A nanobody against a WYL domain-containing protein

An arginine on one of the target's helices lies at the heart of this site, its long side chain offering both a carbon surface to lean on and a charged tip that donates hydrogen bonds. The target is a WYL domain-containing protein from Candidatus Nitrotoga fabula, possibly one domain of it, and the binder is a 120-residue nanobody. Every structure and outcome here comes from computation, not from an assay.

Target sequence: MSWAILRFTPERSRWVVAERWHPYQKTEIHPDGSFELKVPYADDRELIMDILKYGGDCQVLEPKELRKRVAEEFRRGLAHYR

Starting nanobody: QVQLQESGGGLVQPGGSLRLSCAASGLTASGYFLSWYRQAPGKERELVATTTSSGSNKQYADSVKGRFTISRDNAKNTVSLQMNSLKPEDTAVYYCNLVVQRSGLLYEYWGQGTQVTVSS

Here is the predicted structure of the unmutated complex.
């Protein structure tokens, strides 16, 4: 069981706070409206799909392995639009 | 204990203006969303406008852009909705909404609602 820390842009966060990613998730809302979500996961494939749903409005802060995996998905995706 | 108190509803003619206000008492968190929702009879409640604890990042439903303005007094934990160029379709009960976290958990609070009626 690993833990991920995700940050959402202020522009998208109001809608993200209504979603339940995991029963044990923890949240923090910042004064500017950006939103951090701490979520446990066992299999990163499902979590990556949920992250990619938000495109550029979701950033993985931890762990580094997940952050790298998501960065590669965006790189591969971008290659289709050049 | 968080409580939300709306005020400012009433009857106005089309083209008129109205200003709603919502005071949040008992709020100690530094980060939260304050929003206005509305619900017309027989319809689902819809988000009208939202802002943050700092008063930045204001967002509006397409149907009210350019006519409604959300504003926030950071010192008083209040949010207002200035409603200009009112139309009959704006008739609804307007609700103040707060989303806040405490100890990592999200809590959502609603006011009692204030009626806005736009009719000649």
């Amino acid at each position: 069981m690993s833990w991920a820390i995700l940050r959402f842009t202020p522009e998208r966060s109001r809608w993200v706070v209504a979603e339940r990613w995991h029963p044990y998730q923890k949240t923090e809302i910042h004064p500017d409206g950006s939103f951090e979500l701490k979520v446990p996961y066992a299999d990163d494939r499902e979590l990556i799909m949920d992250i990619l749903k938000y495109g550029g409005d979701c950033q993985v802060l931890e762990p580094k392995e997940l952050r790298k995996r998501v960065a590669e998905e965006f790189r591969r995706g971008l290659a289709h639009y050049r | 204990q968080v409580q939300l108190q709306e005020s400012g509803g009433g009857l106005v003619q089309p083209g008129g203006s109205l200003r709603l206000s919502c005071a949040a008492s008992g709020l100690t968190a530094s980060g939260y969303f304050l929003s206005w929702y509305r619900q017309a009879p027989g319809k689902e409640r819809e988000l009208v406008a939202t802002t943050t604890s700092s008063g930045s990042n204001k967002q509006y439903a397409d149907s009210v852009k350019g006519r409604f303005t959300i504003s926030r007094d950071n010192a008083k934990n209040t949010v207002s909705l200035q409603m200009n160029s009112l139309k009959p379709e704006d008739t609804a009960v307007y609700y103040c909404n707060l989303v806040v976290q405490r100890s990592g958990l999200l809590y959502e609070y609603w006011g009692q609602g204030t009626q806005v009626t736009v009719s000649s």

Numbering runs sequentially along each chain, without an antibody scheme. The arginine is the target's R14, and it shares its helical stretch with P10, E11, S13, W15 and V17. Alongside runs a strand from K26 to H30, which turns through P31 and D32 and returns through G33 and F35. Each candidate carries one substitution in the binder and is compared with the running best, initially the starting design.

The F33→P change seems to hurt predicted binding. The binder's F33, in CDR1, rests against the target's S13, R14, I29 and G33, bridging helix and strands. With proline, no reliable docked arrangement emerges, plausibly because its small ring cannot span that surface.

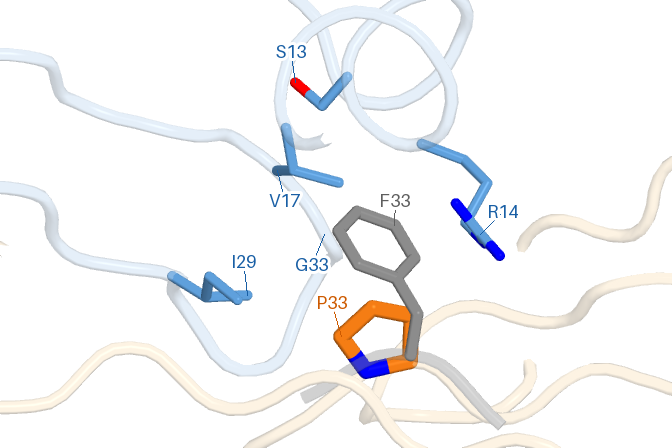
F33→P laid onto the earlier pose near the target's S13, R14, I29 and G33, with the old side chain gray, the new one orange and target residues blue. Only one of the repeated predictions is pictured each time, with dashes for its possible hydrogen bonds; a bond that most other predictions lack is treated as absent in the text.

The F33→N variant is also predicted to bind worse. Asparagine puts a short, polar amide where the phenyl ring meets the target's I29 and R14, and the binder's placement becomes uncertain. The loss of a broad nonpolar face is a likely cause.

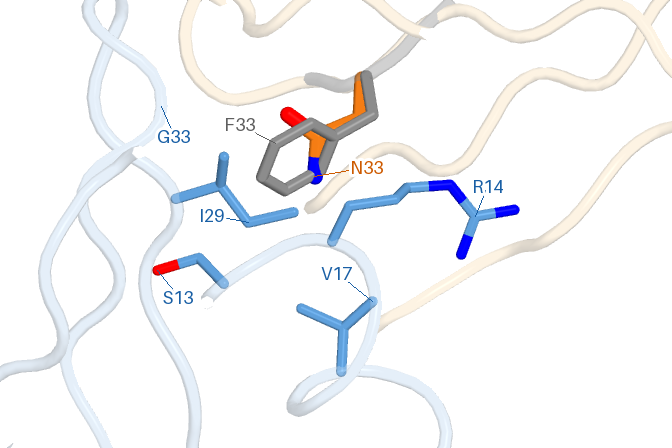
F33→N laid onto the earlier pose, with the target's S13, R14, V17, I29 and G33.

The candidate with S53→I underperforms the running best in the prediction. The binder's S53, in CDR2, hydrogen-bonds to the backbone of the target's P31. Isoleucine lacks the hydroxyl and adds branched bulk beside the turn. Either could matter, and no dependable model of the complex is available to separate them.

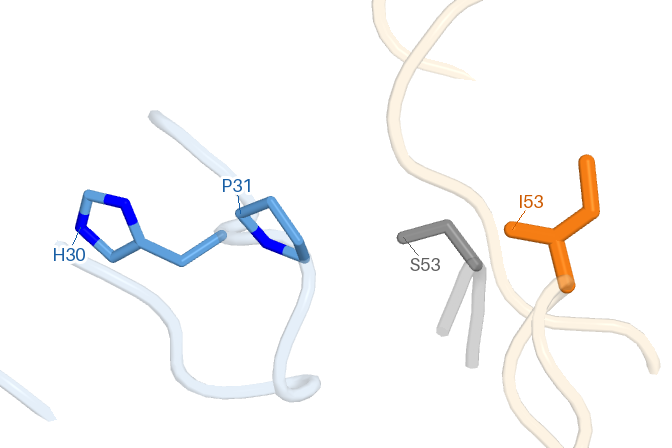
S53→I beside the target's H30 and P31.

For F33→T, the computed verdict is weaker binding. Threonine retains a little nonpolar character but has far less reach than phenylalanine. It probably cannot cover the space between the target's R14 and I29, and the binder finds no settled position.

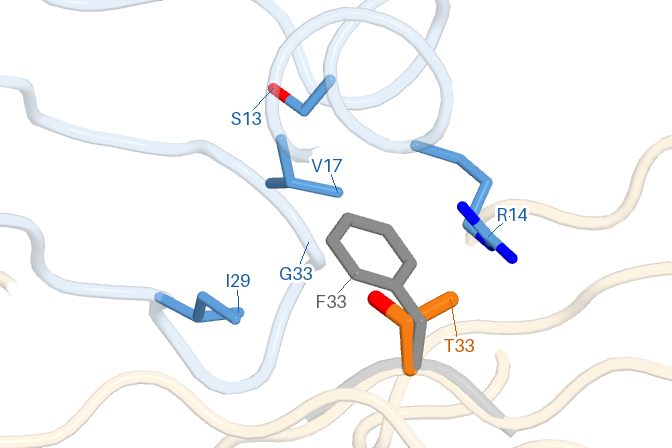
F33→T laid onto the earlier pose, with the target's S13, R14, V17, I29 and G33.

Within the binder, S30→N leaves predicted affinity about the same. This CDR1 residue only grazes the target's P31, whether it is serine or asparagine. Exchanging small polar groups at the rim apparently matters little, and serine stays.

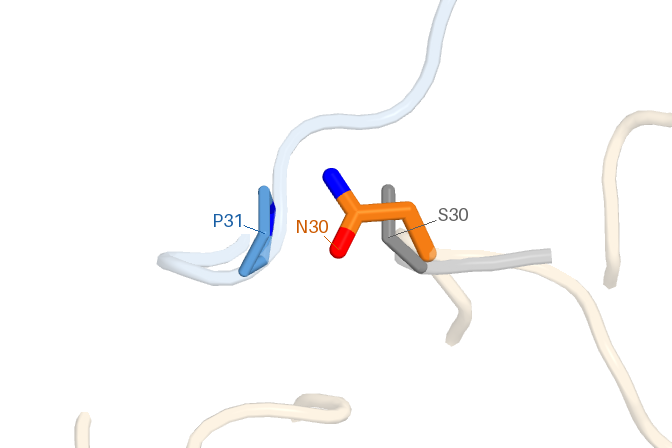
S30→N near the target's P31.

The E108→Y change seems to make little difference to predicted binding. The binder's E108, in CDR3, makes only glancing contact with the target's R14, while tyrosine reaches a hydrogen bond to the backbone of the target's V17. A new bond need not be a net gain, perhaps because it replaces one to water. The substitution is not kept.

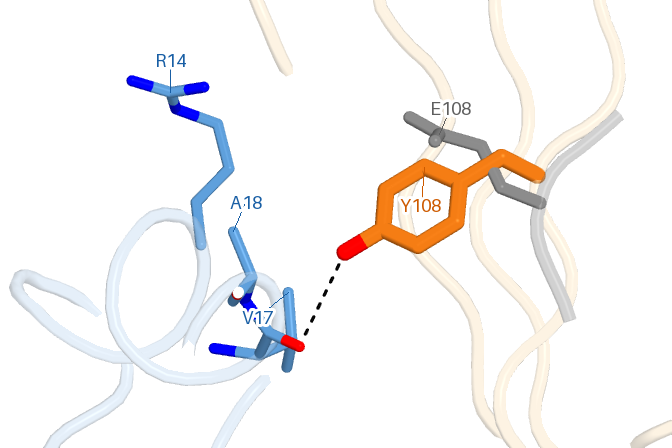
E108→Y with the target's R14, V17 and A18.

For the S53→T variant, the modelled interface binds worse. Threonine keeps a hydroxyl that could in principle serve the target's P31 backbone, yet no trustworthy complex results. Like isoleucine, it branches at its first side-chain carbon, which suggests that crowding or loop shape matters more here than the hydroxyl alone.

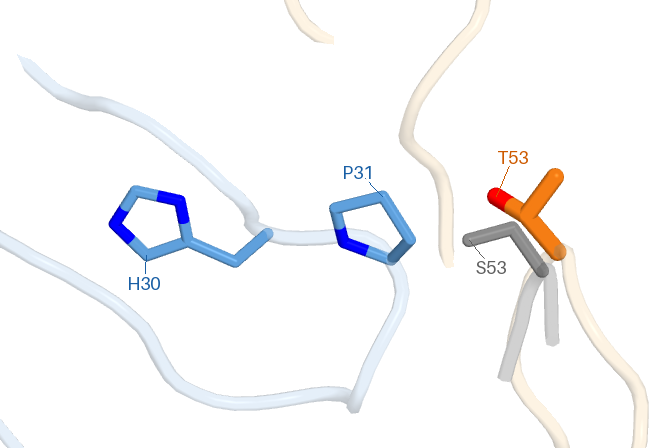
S53→T beside the target's H30 and P31.

Set against the running best, F33→W falls short in the prediction. Tryptophan is aromatic too, but the phenylalanine's fit against the target's S13, R14, I29 and G33 gives way to an uncertain docking. Since smaller residues also fare worse, the space appears to select for a particular size and shape.

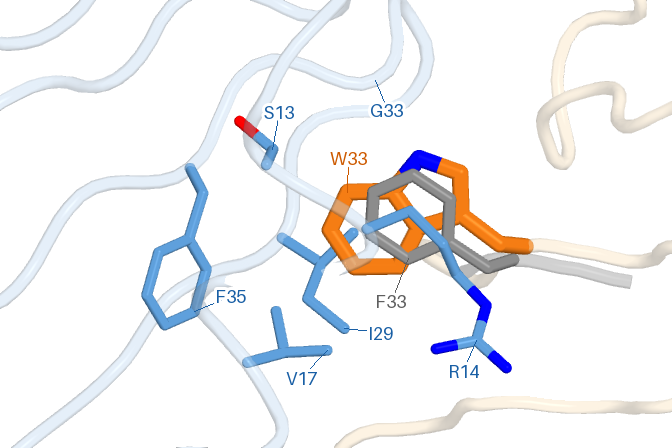
F33→W with the target's S13, R14, V17, I29, G33 and F35.

With G104→H, predicted binding holds about steady. The binder's G104, in CDR3, uses its main chain to hydrogen-bond with both the backbone and the side chain of the target's T27. Histidine keeps the side-chain bond, loses the backbone pairing and leans on the target's K26. Elsewhere, the binder's Q101 gains a bond to the target's E28 backbone, and the binder's N57 shifts its bond from the backbone of the target's P10 to that of D32. The exchanges seem to cancel, and glycine stays.

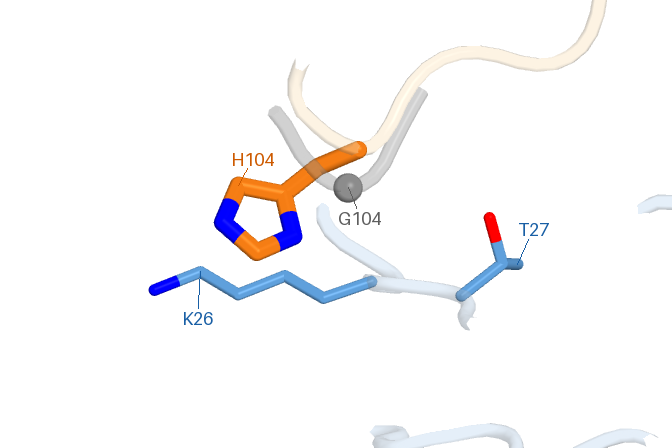
G104→H with the target's K26 and T27.

At the same position, G104→L lowers the binder's predicted affinity. The glycine's bonds to the target's T27 give way to a complex that cannot be modelled with confidence. Histidine is tolerated, so merely having a side chain is not the problem. A branched, nonpolar one may suit this polar strand edge less well, though the contacts do not settle it.

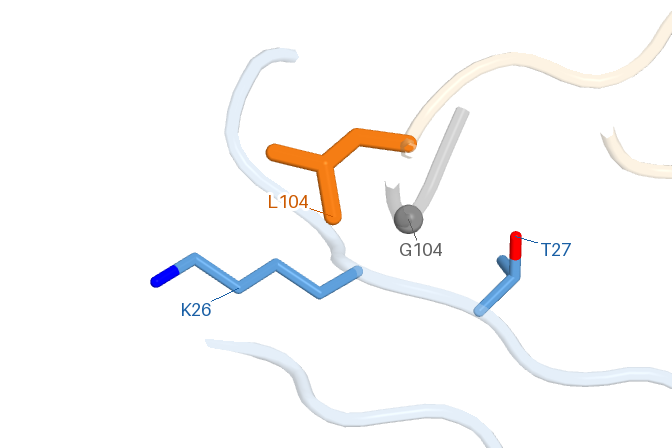
G104→L with the target's K26 and T27.

The T52→P change seems to help predicted binding, and this candidate becomes the running best. The binder's T52, in CDR2, hydrogen-bonds to the target's P31 backbone and lies against D32 and G33. Proline keeps the packing but gives up the bond. The binder's S53 also loses its bond to P31, and its N57 switches from the target's P10 backbone to that of D32. A gain despite these losses suggests that the compact ring fits the turn well or holds CDR2 in a useful shape.

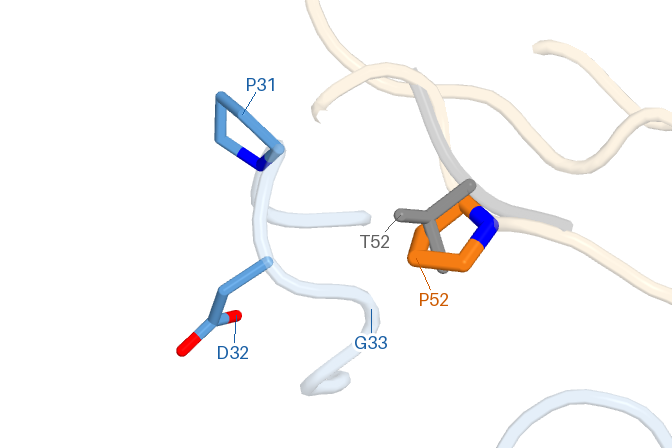
T52→P against the target's P31, D32 and G33.

The P52→L variant is expected to bind far worse than this new running best. Proline's contact with the target's D32 and G33 is replaced by no clear binding arrangement. Leucine is longer and more flexible than proline or threonine, so it may crowd the turn or fail to support the loop. Proline is retained.

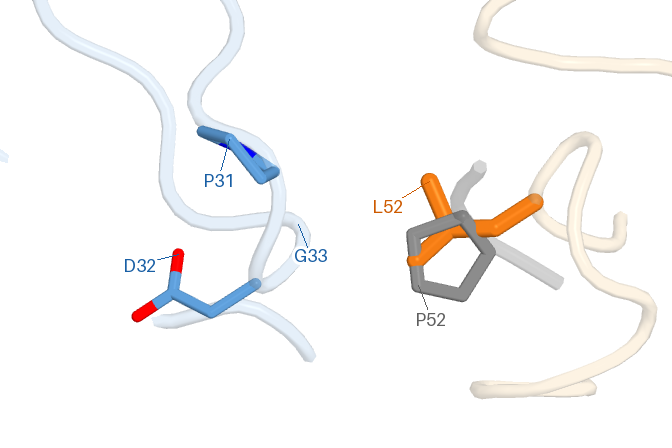
P52→L against the target's P31, D32 and G33.

The candidate with N57→I outperforms the running best in the prediction and takes its place, carrying P52 along. The binder's N57, in CDR2, touches the target's P10 and bonds to the D32 backbone. Isoleucine stays on P10, while the binder's S56 takes up a bond to that backbone. The binder's Y37 stops packing on the target's R14, and a salt bridge that its E108 makes to R14 in the preceding design is lost. The benefit plausibly comes from matching a nonpolar side chain to the proline ring while a neighbour supplies the polar contact.

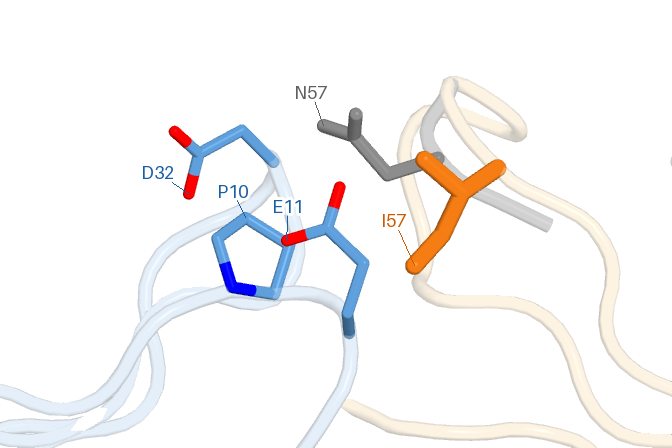
N57→I with the target's P10, E11 and D32.

For S54→V, the computed verdict is much weaker binding. The binder's S54, in CDR2, sits against the target's P31 and hydrogen-bonds to its backbone through both main chain and hydroxyl. Valine removes the hydroxyl and brings branching into this close approach, which may explain why no credible docking is found.

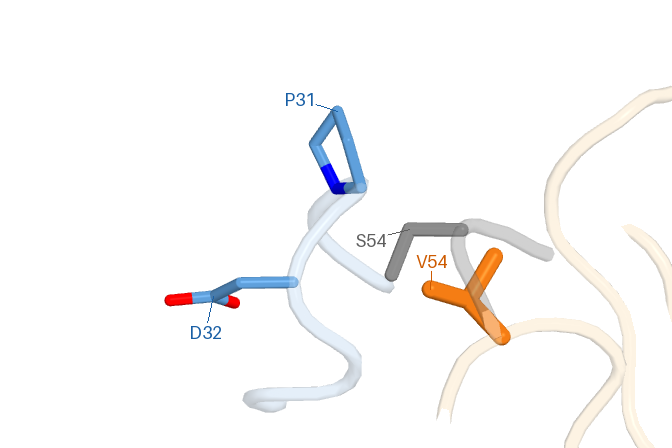
S54→V beside the target's P31 and D32.

Within the binder, F33→E sharply decreases predicted affinity. A glutamate might look like a partner for the target's R14, but the phenyl ring also covers I29 and G33, and without it the complex is poorly defined. Placing a charge against that uncharged surface probably costs more than any attraction repays.

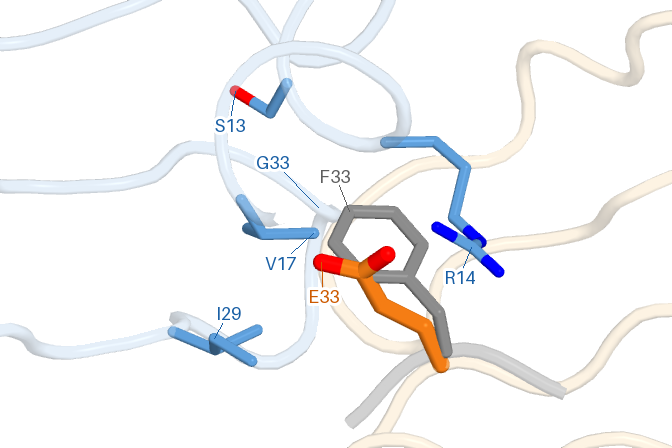
F33→E laid onto the earlier pose, with the target's S13, R14, V17, I29 and G33.

The S35→M change seems to hurt predicted binding badly. The binder's S35, at the end of CDR1, hydrogen-bonds to the target's R14, whereas methionine only presses against it. The binder's G104 also loses its bonds to the target's T27. The longer side chain may therefore both deprive the arginine of a polar partner and shift the binder enough to disturb CDR3.

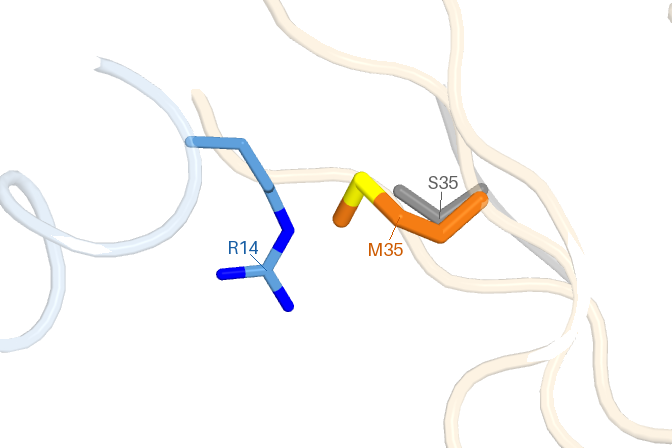
S35→M next to the target's R14.

For the G31→F variant, the modelled interface binds far worse. The binder's G31, in CDR1, just brushes the target's I29, H30 and P31, and phenylalanine leaves the binder without a convincing placement. Light contact need not mean spare room: the ring may collide with the strand, or the loop may need a backbone shape that glycine adopts easily.

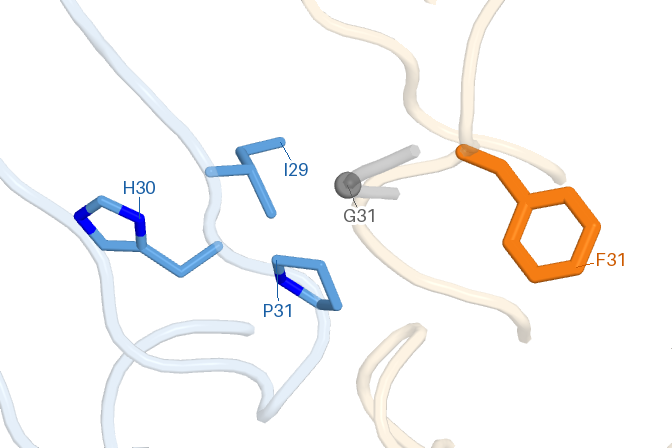
G31→F laid onto the earlier pose, with the target's I29, H30 and P31.

The candidate with Q101→S far outperforms the running best in the prediction and replaces it. In the preceding design the binder's Q101, in CDR3, lies along the target's T27, E28 and I29 and bonds to the T27 backbone. Serine lets go of T27, still touches E28 and I29, and bonds to the I29 backbone instead. A short side chain has less freedom to lose on binding and may let CDR3 sit more comfortably against the strand.

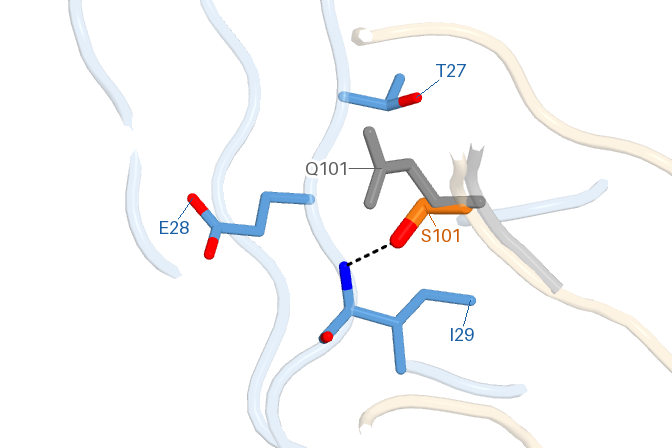
Q101→S along the target's T27, E28 and I29.

The best design overall carries T52→P/N57→I/Q101→S. It is predicted to bind far better than the starting nanobody, and its interface is modelled with confidence.

Final nanobody: QVQLQESGGGLVQPGGSLRLSCAASGLTASGYFLSWYRQAPGKERELVATTPSSGSIKQYADSVKGRFTISRDNAKNTVSLQMNSLKPEDTAVYYCNLVVSRSGLLYEYWGQGTQVTVSS

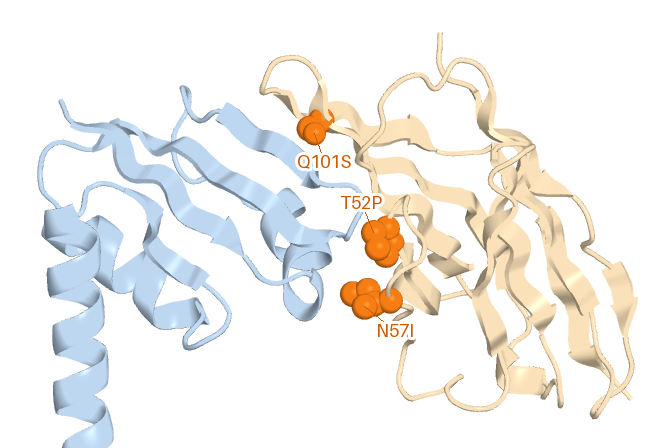
The whole final complex, with the target pale blue, the binder pale orange and the side chains that differ from the start as orange spheres.

At the centre of this site, the predictions favor phenylalanine at binder position 33, spanning the target's S13, R14, I29 and G33. Smaller, larger and charged replacements all fare worse. The target's R14 takes hydrogen bonds from the binder's S35, Y37 and N97, and position 35 prefers its small hydroxyl to methionine. The binder's L47, Q59, V99 and L106 add packing around the target's W15 and V17, though their roles are untested by substitution.

Around the target's P31 turn, the predictions favor compact binder residues: glycine at 31, proline at 52 and serines at 53 and 54, with a nonpolar isoleucine at 57 against the target's P10. Along the strand, they favor serine at binder position 101, bonded to the target's I29 backbone, and glycine or histidine at 104 beside the target's T27. The changes tried at binder positions 30 and 108 make little difference. What they counsel against is added bulk or branching near the turn, leucine at 104, and judging a substitution by its hydrogen bonds alone.